# Swapping residues in a nanobody against antibiotic biosynthesis monooxygenase

The target was antibiotic biosynthesis monooxygenase from a Geodermatophilaceae bacterium.

Target sequence: MIVVTAFAQVRPDSVDAARAALQRAQEATVTEDGCEAYRFYAAIDDPSAIVAVENWRDLPALQAHLQTPHVADLIGALQDLVVSPIDIQAYDATRVQLG

Starting nanobody, numbered sequentially rather than by an antibody scheme: QVQLQESGGGLVQAGGSLRLSCAASEHTVILFNLGWFRQAPGKEREFVAAIAAVAGKTYYADSVKGRFTISRDNAKRTQYLQMSSLKPEDTAVYYCAATKNIFRPRGLGSYDYWGQGTQVTVSS

Here is the predicted structure of the unmutated complex.
């Protein structure tokens, strides 16, 4: 399983535009083959600080996701709305049994 | 930490062809924009080509358009620069590079990871 976190700091005057673009991407992504979880969250104390939390079945599924039109559209919409490059981390992960 | 290693440099006659390879140490490189830069003696390092993680869009410096082709093989964690119709002015050390900055793949300052370089020499 591949776990991805993507952190974006949005310009304060662009939060509504960013959220609209993120909503479209989220709706399209959840139907993809190999998408096990995909959701955007805003910080409790800063609505412009946004993180994506994503689970992908495997690396090929994530690669296919990056080739979709809706990811290209998201990147195009966000490039002028963020204050800095998006911080993306990816992990090859195995679920740990808790409890 | 992504480590990058170039290979395929050498001496070639003008009009000839050469293919550079760049291998990455981590599979997560599929999330990165990948690029090639070059530095001739006495000159600043300059952009040559890039390939985006998203949709595989490619970018080229005007001086190499139509002659160079960048590609990537994510299964092998490797990018390639196919160079053809080589000219003496293409002589330089070629560096592969990678960045998580999914915006602006042409910017020299936006690249975080660099290889050690491979020499390409084009003789007349």
């Amino acid at each position: 399983m591949i776990v991805v976190t993507a952190f974006a700091q949005v310009r304060p005057d662009s939060v509504d535009a960013a959220r609209a673009a993120l909503q479209r991407a989220q709706e399209a992504t959840v139907t993809e083959d190999g998408c096990e979880a995909y959701r955007f969250y805003a910080a409790i104390d800063d609505p412009s600080a946004i993180v994506a939390v994503e689970n992908w079945r495997d690396l090929p599924a994530l690669q296919a996701h990056l080739q979709t039109p809706h990811v290209a559209d998201l990147i195009g919409a966000l490039q002028d709305l963020v204050v800095s490059p998006i911080d993306i981390q990816a992990y090859d992960a195995t679920r740990v049994q808790l409890g | 930490q992504v480590q990058l290693q170039e290979s395929g440099g050498g001496l070639v006659q003008a009009g000839g062809s050469l293919r550079l390879s760049c291998a990455a140490s981590e599979h997560t490189v599929i999330l990165f924009n990948l690029g090639w830069f070059r530095q001739a003696p006495g000159k600043e390092r300059e952009f040559v080509a890039a390939i985006a993680a998203v949709a595989g869009k490619t970018y080229y410096a005007d001086s190499v358009k139509g002659r160079f082709t960048i590609s990537r093989d994510n299964a092998k964690r490797t990018q390639y620069l196919q160079m053809s119709s080589l000219k003496p002015e293409d002589t330089a050390v070629y560096y592969c590079a990678a960045t998580k900055n999914i915006f602006r793949p042409r910017g020299l300052g936006s690249y975080d990871y660099w290889g050690q370089g491979t020499q390409v020499t084009v003789s007349s």

All structures and outcomes here were predicted by a model, and none was verified by experiment.

## F103R

The nanobody's F103, in CDR3, rested against target residues I75, L78, Q79, V82 and I86. Swapping it for arginine sent computed binding sharply down. The mutant could not be placed reliably, probably because a charge suited this largely hydrophobic patch poorly.

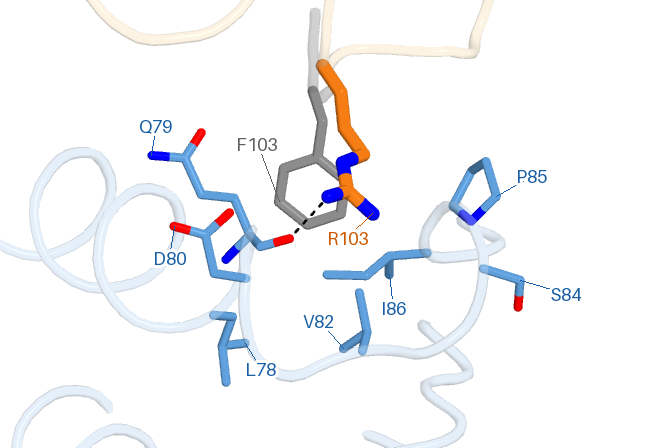
F103R near target L78, Q79, V82 and I86, with the old side chain gray, the new one orange and target residues blue. These views use one predicted model apiece and draw its polar contacts as dashes; a bond that most other predictions lack is treated as absent in the text.

## G56S+N101E

In CDR2, G56 grazed target Q67, while N101 in CDR3 leaned on target P85. The double mutant was superior by the score and became the parent sequence.

S56 hydrogen-bonded to target Q67 through both backbone and side chain, and E101 stayed against P85. Elsewhere, nanobody L31 gained target L59 and Q63, nanobody T28 left target A90, and nanobody A55 lost its backbone bond to Q67. The serine's bonds may explain the gain, but neither swap was tested alone.

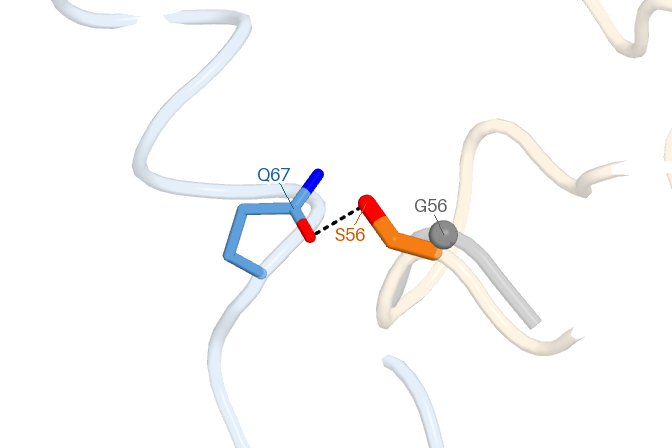
G56S beside target Q67.

## I102Y

Tyrosine replaced the CDR3 isoleucine that touched target I75 and I88. Computed binding went up, and the swap was kept. Y102 lay against target I88, while its neighbor F103 added target P85. The larger ring may have settled the loop more snugly on this nonpolar surface.

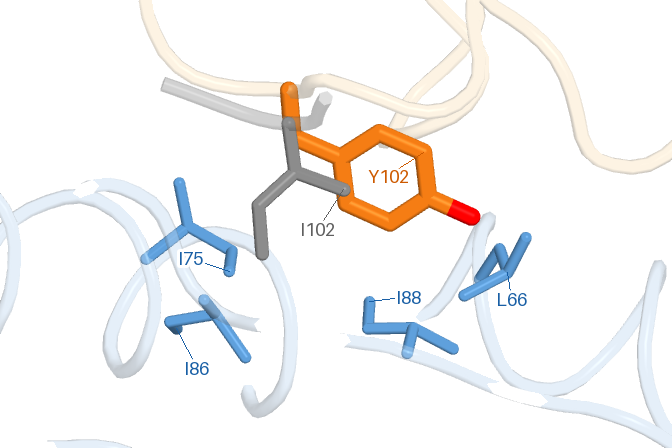
I102Y with target L66, I75, I86 and I88.

## K100I

In the parent sequence, K100 of CDR3 hydrogen-bonded to the backbone of target I88. Isoleucine proved superior by the score and was carried forward. It only brushed I88, so the contacts did not explain the gain. Possibly, holding a charge partly out of water had cost more than the bond repaid.

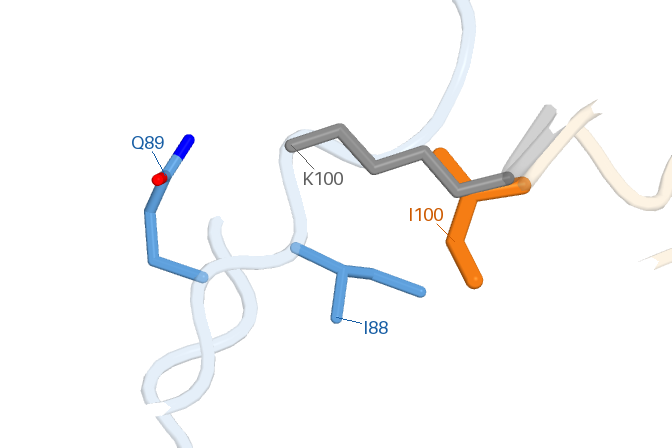
K100I next to target I88 and Q89.

## I30L+L31Y

Both of these CDR1 residues touched target L59 and Q63, and L31 also reached L62 and L66. With the two swaps, computed binding fell steeply, so the parent sequence stayed. No dependable arrangement emerged. Tyrosine may have crowded the target helix, though the leucine swap could also have contributed.

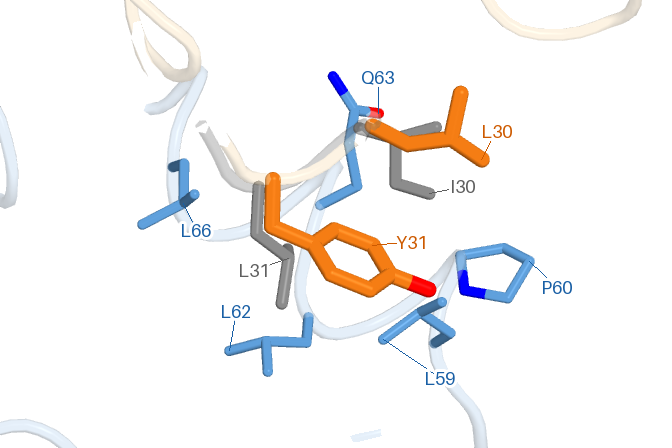
I30L+L31Y overlaid on the parent's pose, near target L59, L62, Q63 and L66.

## F103Y

This swap added a hydroxyl to the nanobody ring nestled among target I75, L78, Q79, V82, P85 and I86. The mutant was far inferior by the score and was dropped. Its position on the target was uncertain, but a polar tip was probably hard to accommodate in such greasy surroundings.

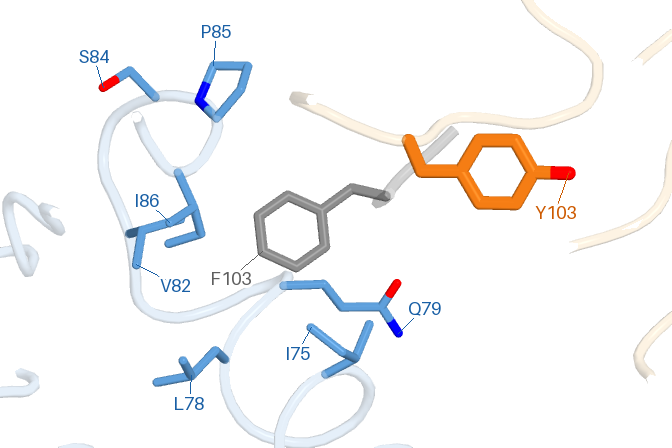
F103Y superimposed on the parent's pose, among target I75, L78, V82 and I86.

## I30Y

Nanobody I30, which lay against target L59 and Q63, became tyrosine. Computed binding went down, and isoleucine stayed. Y30 retained only Q63, and neighboring L31 lost both of those target residues, suggesting that the ring had nudged CDR1 away from the helix.

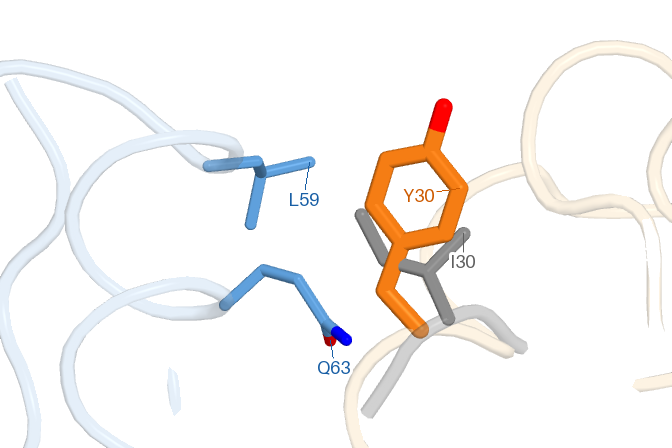
I30Y alongside target L59 and Q63.

## T28R

T28 in CDR1 made only glancing contact with target L59. By the score, arginine was inferior, and it was not kept. R28 found no lasting partner, although nanobody A55 regained its backbone bond to target Q67. The contacts offered no clear reason for the decline.

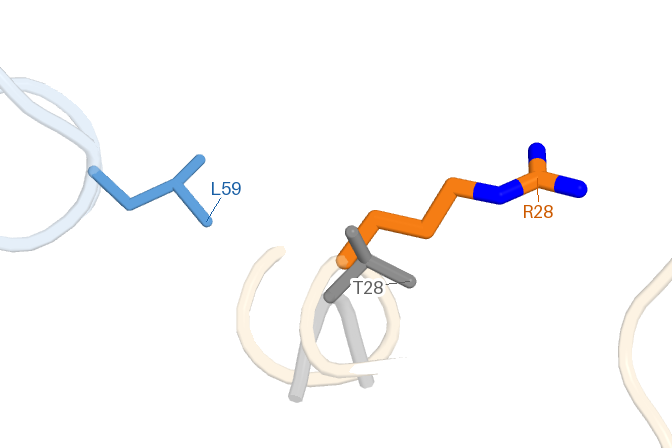
T28R near target L59.

## A53L

The backbone of A53 in CDR2 hydrogen-bonded to target Q67. Leucine drove computed binding far down and was discarded. The model produced no trustworthy complex; perhaps the loop needed a small residue here to lie properly against the helix.

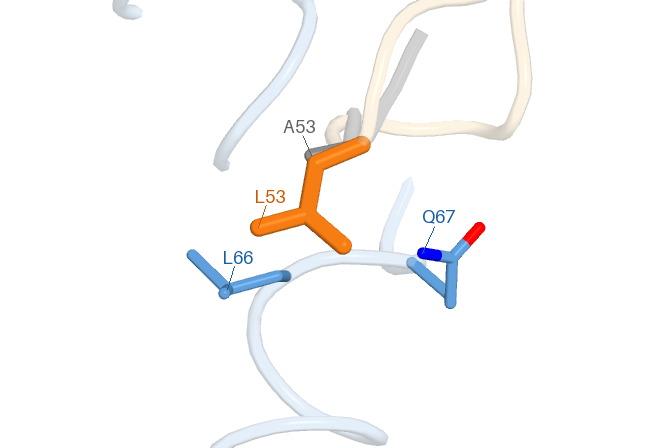
A53L with target L66 and Q67.

## E101M

Methionine took the place of nanobody E101, which rested on target P85. This mutant was markedly inferior by the score, so glutamate remained. With no reliable placement, there were no contacts to explain why. Both asparagine and glutamate had been tolerated, hinting that the position preferred a polar residue.

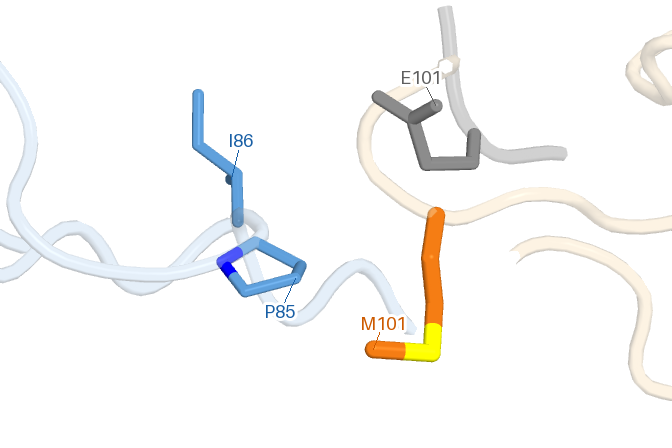
E101M beside target P85 and I86.

## L31A

Nanobody L31 spanned target L59, L62, Q63 and L66. Trimming it to alanine brought a large drop in computed binding, and the parent sequence stood. A31 reached only L62, and the lost hydrophobic packing apparently outweighed a restored bond between nanobody A55 and target Q67.

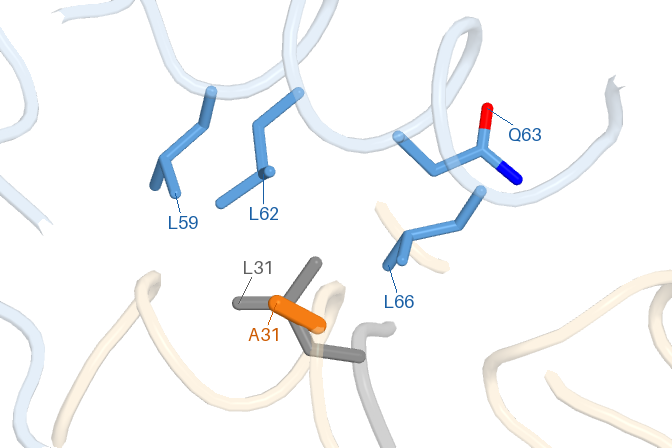
L31A facing target L59, L62, Q63 and L66.

## Y102S

In the current parent sequence, Y102 touched target L66 and I75 as well as I88. Serine was much inferior by the score and was set aside.

S102 contacted target I86 and formed a backbone-to-backbone hydrogen bond with it. However, nanobody L31 lost target L66, and nanobody F103 lost target L78. The tyrosine had probably both covered hydrophobic surface and braced these other contacts.

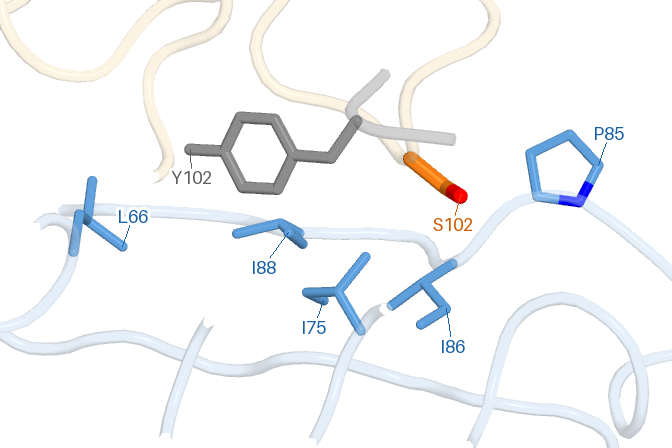
Y102S among target L66, I75, I86 and I88.

## S56N+F103Y

Nanobody S56 held target Q67 by backbone and side chain, while F103 occupied the target patch running from I75 to I86. Computed binding went down with the pair, and neither swap was kept.

N56 retained just the backbone bond, Y103 lost target L78, V82 and P85, and nanobody A55 bonded to Q67 again. The setback was milder than with F103Y alone, so asparagine may have partly compensated, though how was unclear.

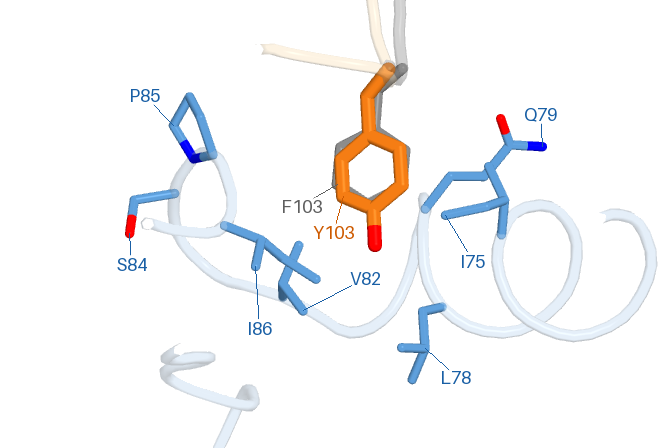
The F103Y swap of this pair, with target I75, L78, Q79, V82 and I86.

## Y102I

This swap restored the nanobody's original isoleucine where tyrosine touched target L66, I75 and I88. The reversal was inferior by the score, leaving tyrosine in place. I102 met target I75, I86 and I88, but neither it nor nanobody L31 reached target L66. Isoleucine seemed to supply hydrophobic bulk that serine lacked, without the ring's reach.

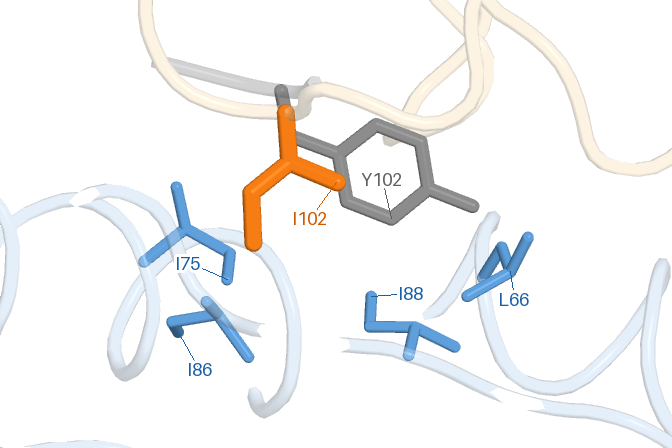
Y102I near target L66, I75, I86 and I88.

## I30M+L31W

Together, nanobody I30 and L31 covered target L59, L62, Q63 and L66. Computed binding went down heavily when both were swapped, and the parent sequence was retained.

W31 touched the same residues as leucine, but M30 lost target L59, and nanobody S56 lost its side-chain bond to target Q67. The added bulk may have shifted the nanobody, though the two swaps' effects could not be separated.

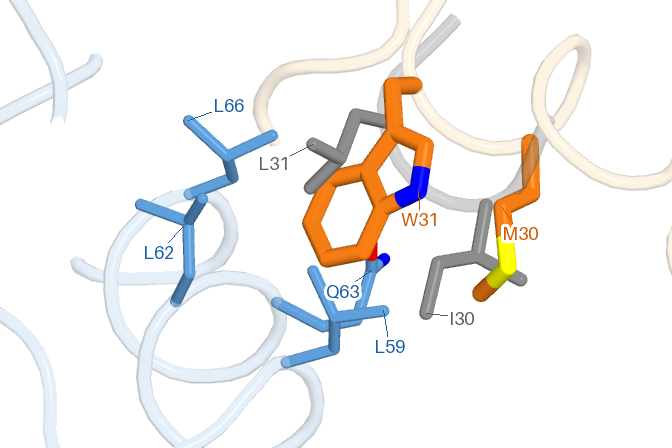
I30M+L31W against target L59, L62, Q63 and L66.

## A53P

Proline replaced nanobody A53, whose backbone bonded to target Q67. The result was far inferior by the score and was not adopted. P53 kept that bond and added contact with target L66, but nanobody S56 lost its backbone bond to Q67. Like leucine, proline may have disturbed a loop shape that alanine allowed.

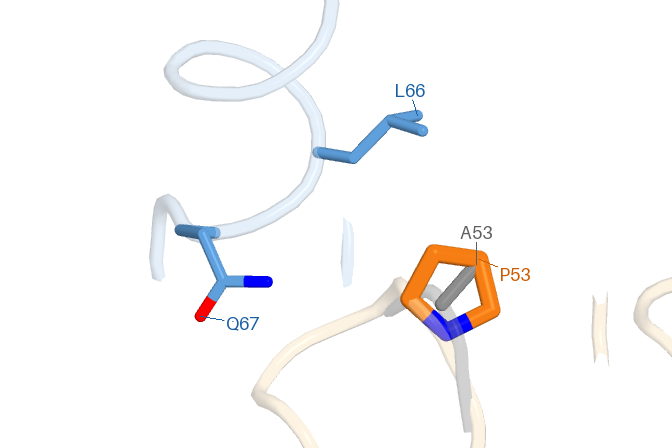
A53P beside target L66 and Q67.

## G56S+K100I+N101E+I102Y

The best design carried these four swaps. It was far superior to the starting nanobody by the score, and its interface was predicted with confidence.

Final sequence: QVQLQESGGGLVQAGGSLRLSCAASEHTVILFNLGWFRQAPGKEREFVAAIAAVASKTYYADSVKGRFTISRDNAKRTQYLQMSSLKPEDTAVYYCAATIEYFRPRGLGSYDYWGQGTQVTVSS

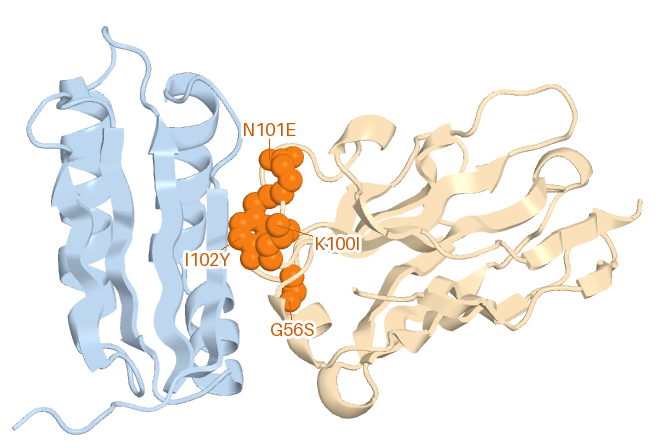
The final complex, with the target pale blue, the nanobody pale orange and the changed side chains as orange spheres.

## What this target wants from a binder

The predictions favored closely fitted hydrophobic side chains. In CDR3, that meant phenylalanine at 103 for the target patch around L78 and V82, and tyrosine at 102 across target L66, I75 and I88. In CDR1, medium-sized I30 and L31 suited the target helix from L59 to L66.

Polar contacts came from CDR2, where small A53 and S56 bonded to target Q67 and the backbone of A55 paired with that of target L66. The model also preferred isoleucine to lysine at nanobody position 100, and glutamate to methionine at 101.

The nanobody swaps to avoid, by these predictions, were a charge or hydroxyl at 103, smaller residues at 31 or 102, leucine or proline at 53, and arginine at 28. Every mutant with an aromatic ring at 30 or 31 also lowered computed binding, although rings at 31 were tried only alongside a swap at 30.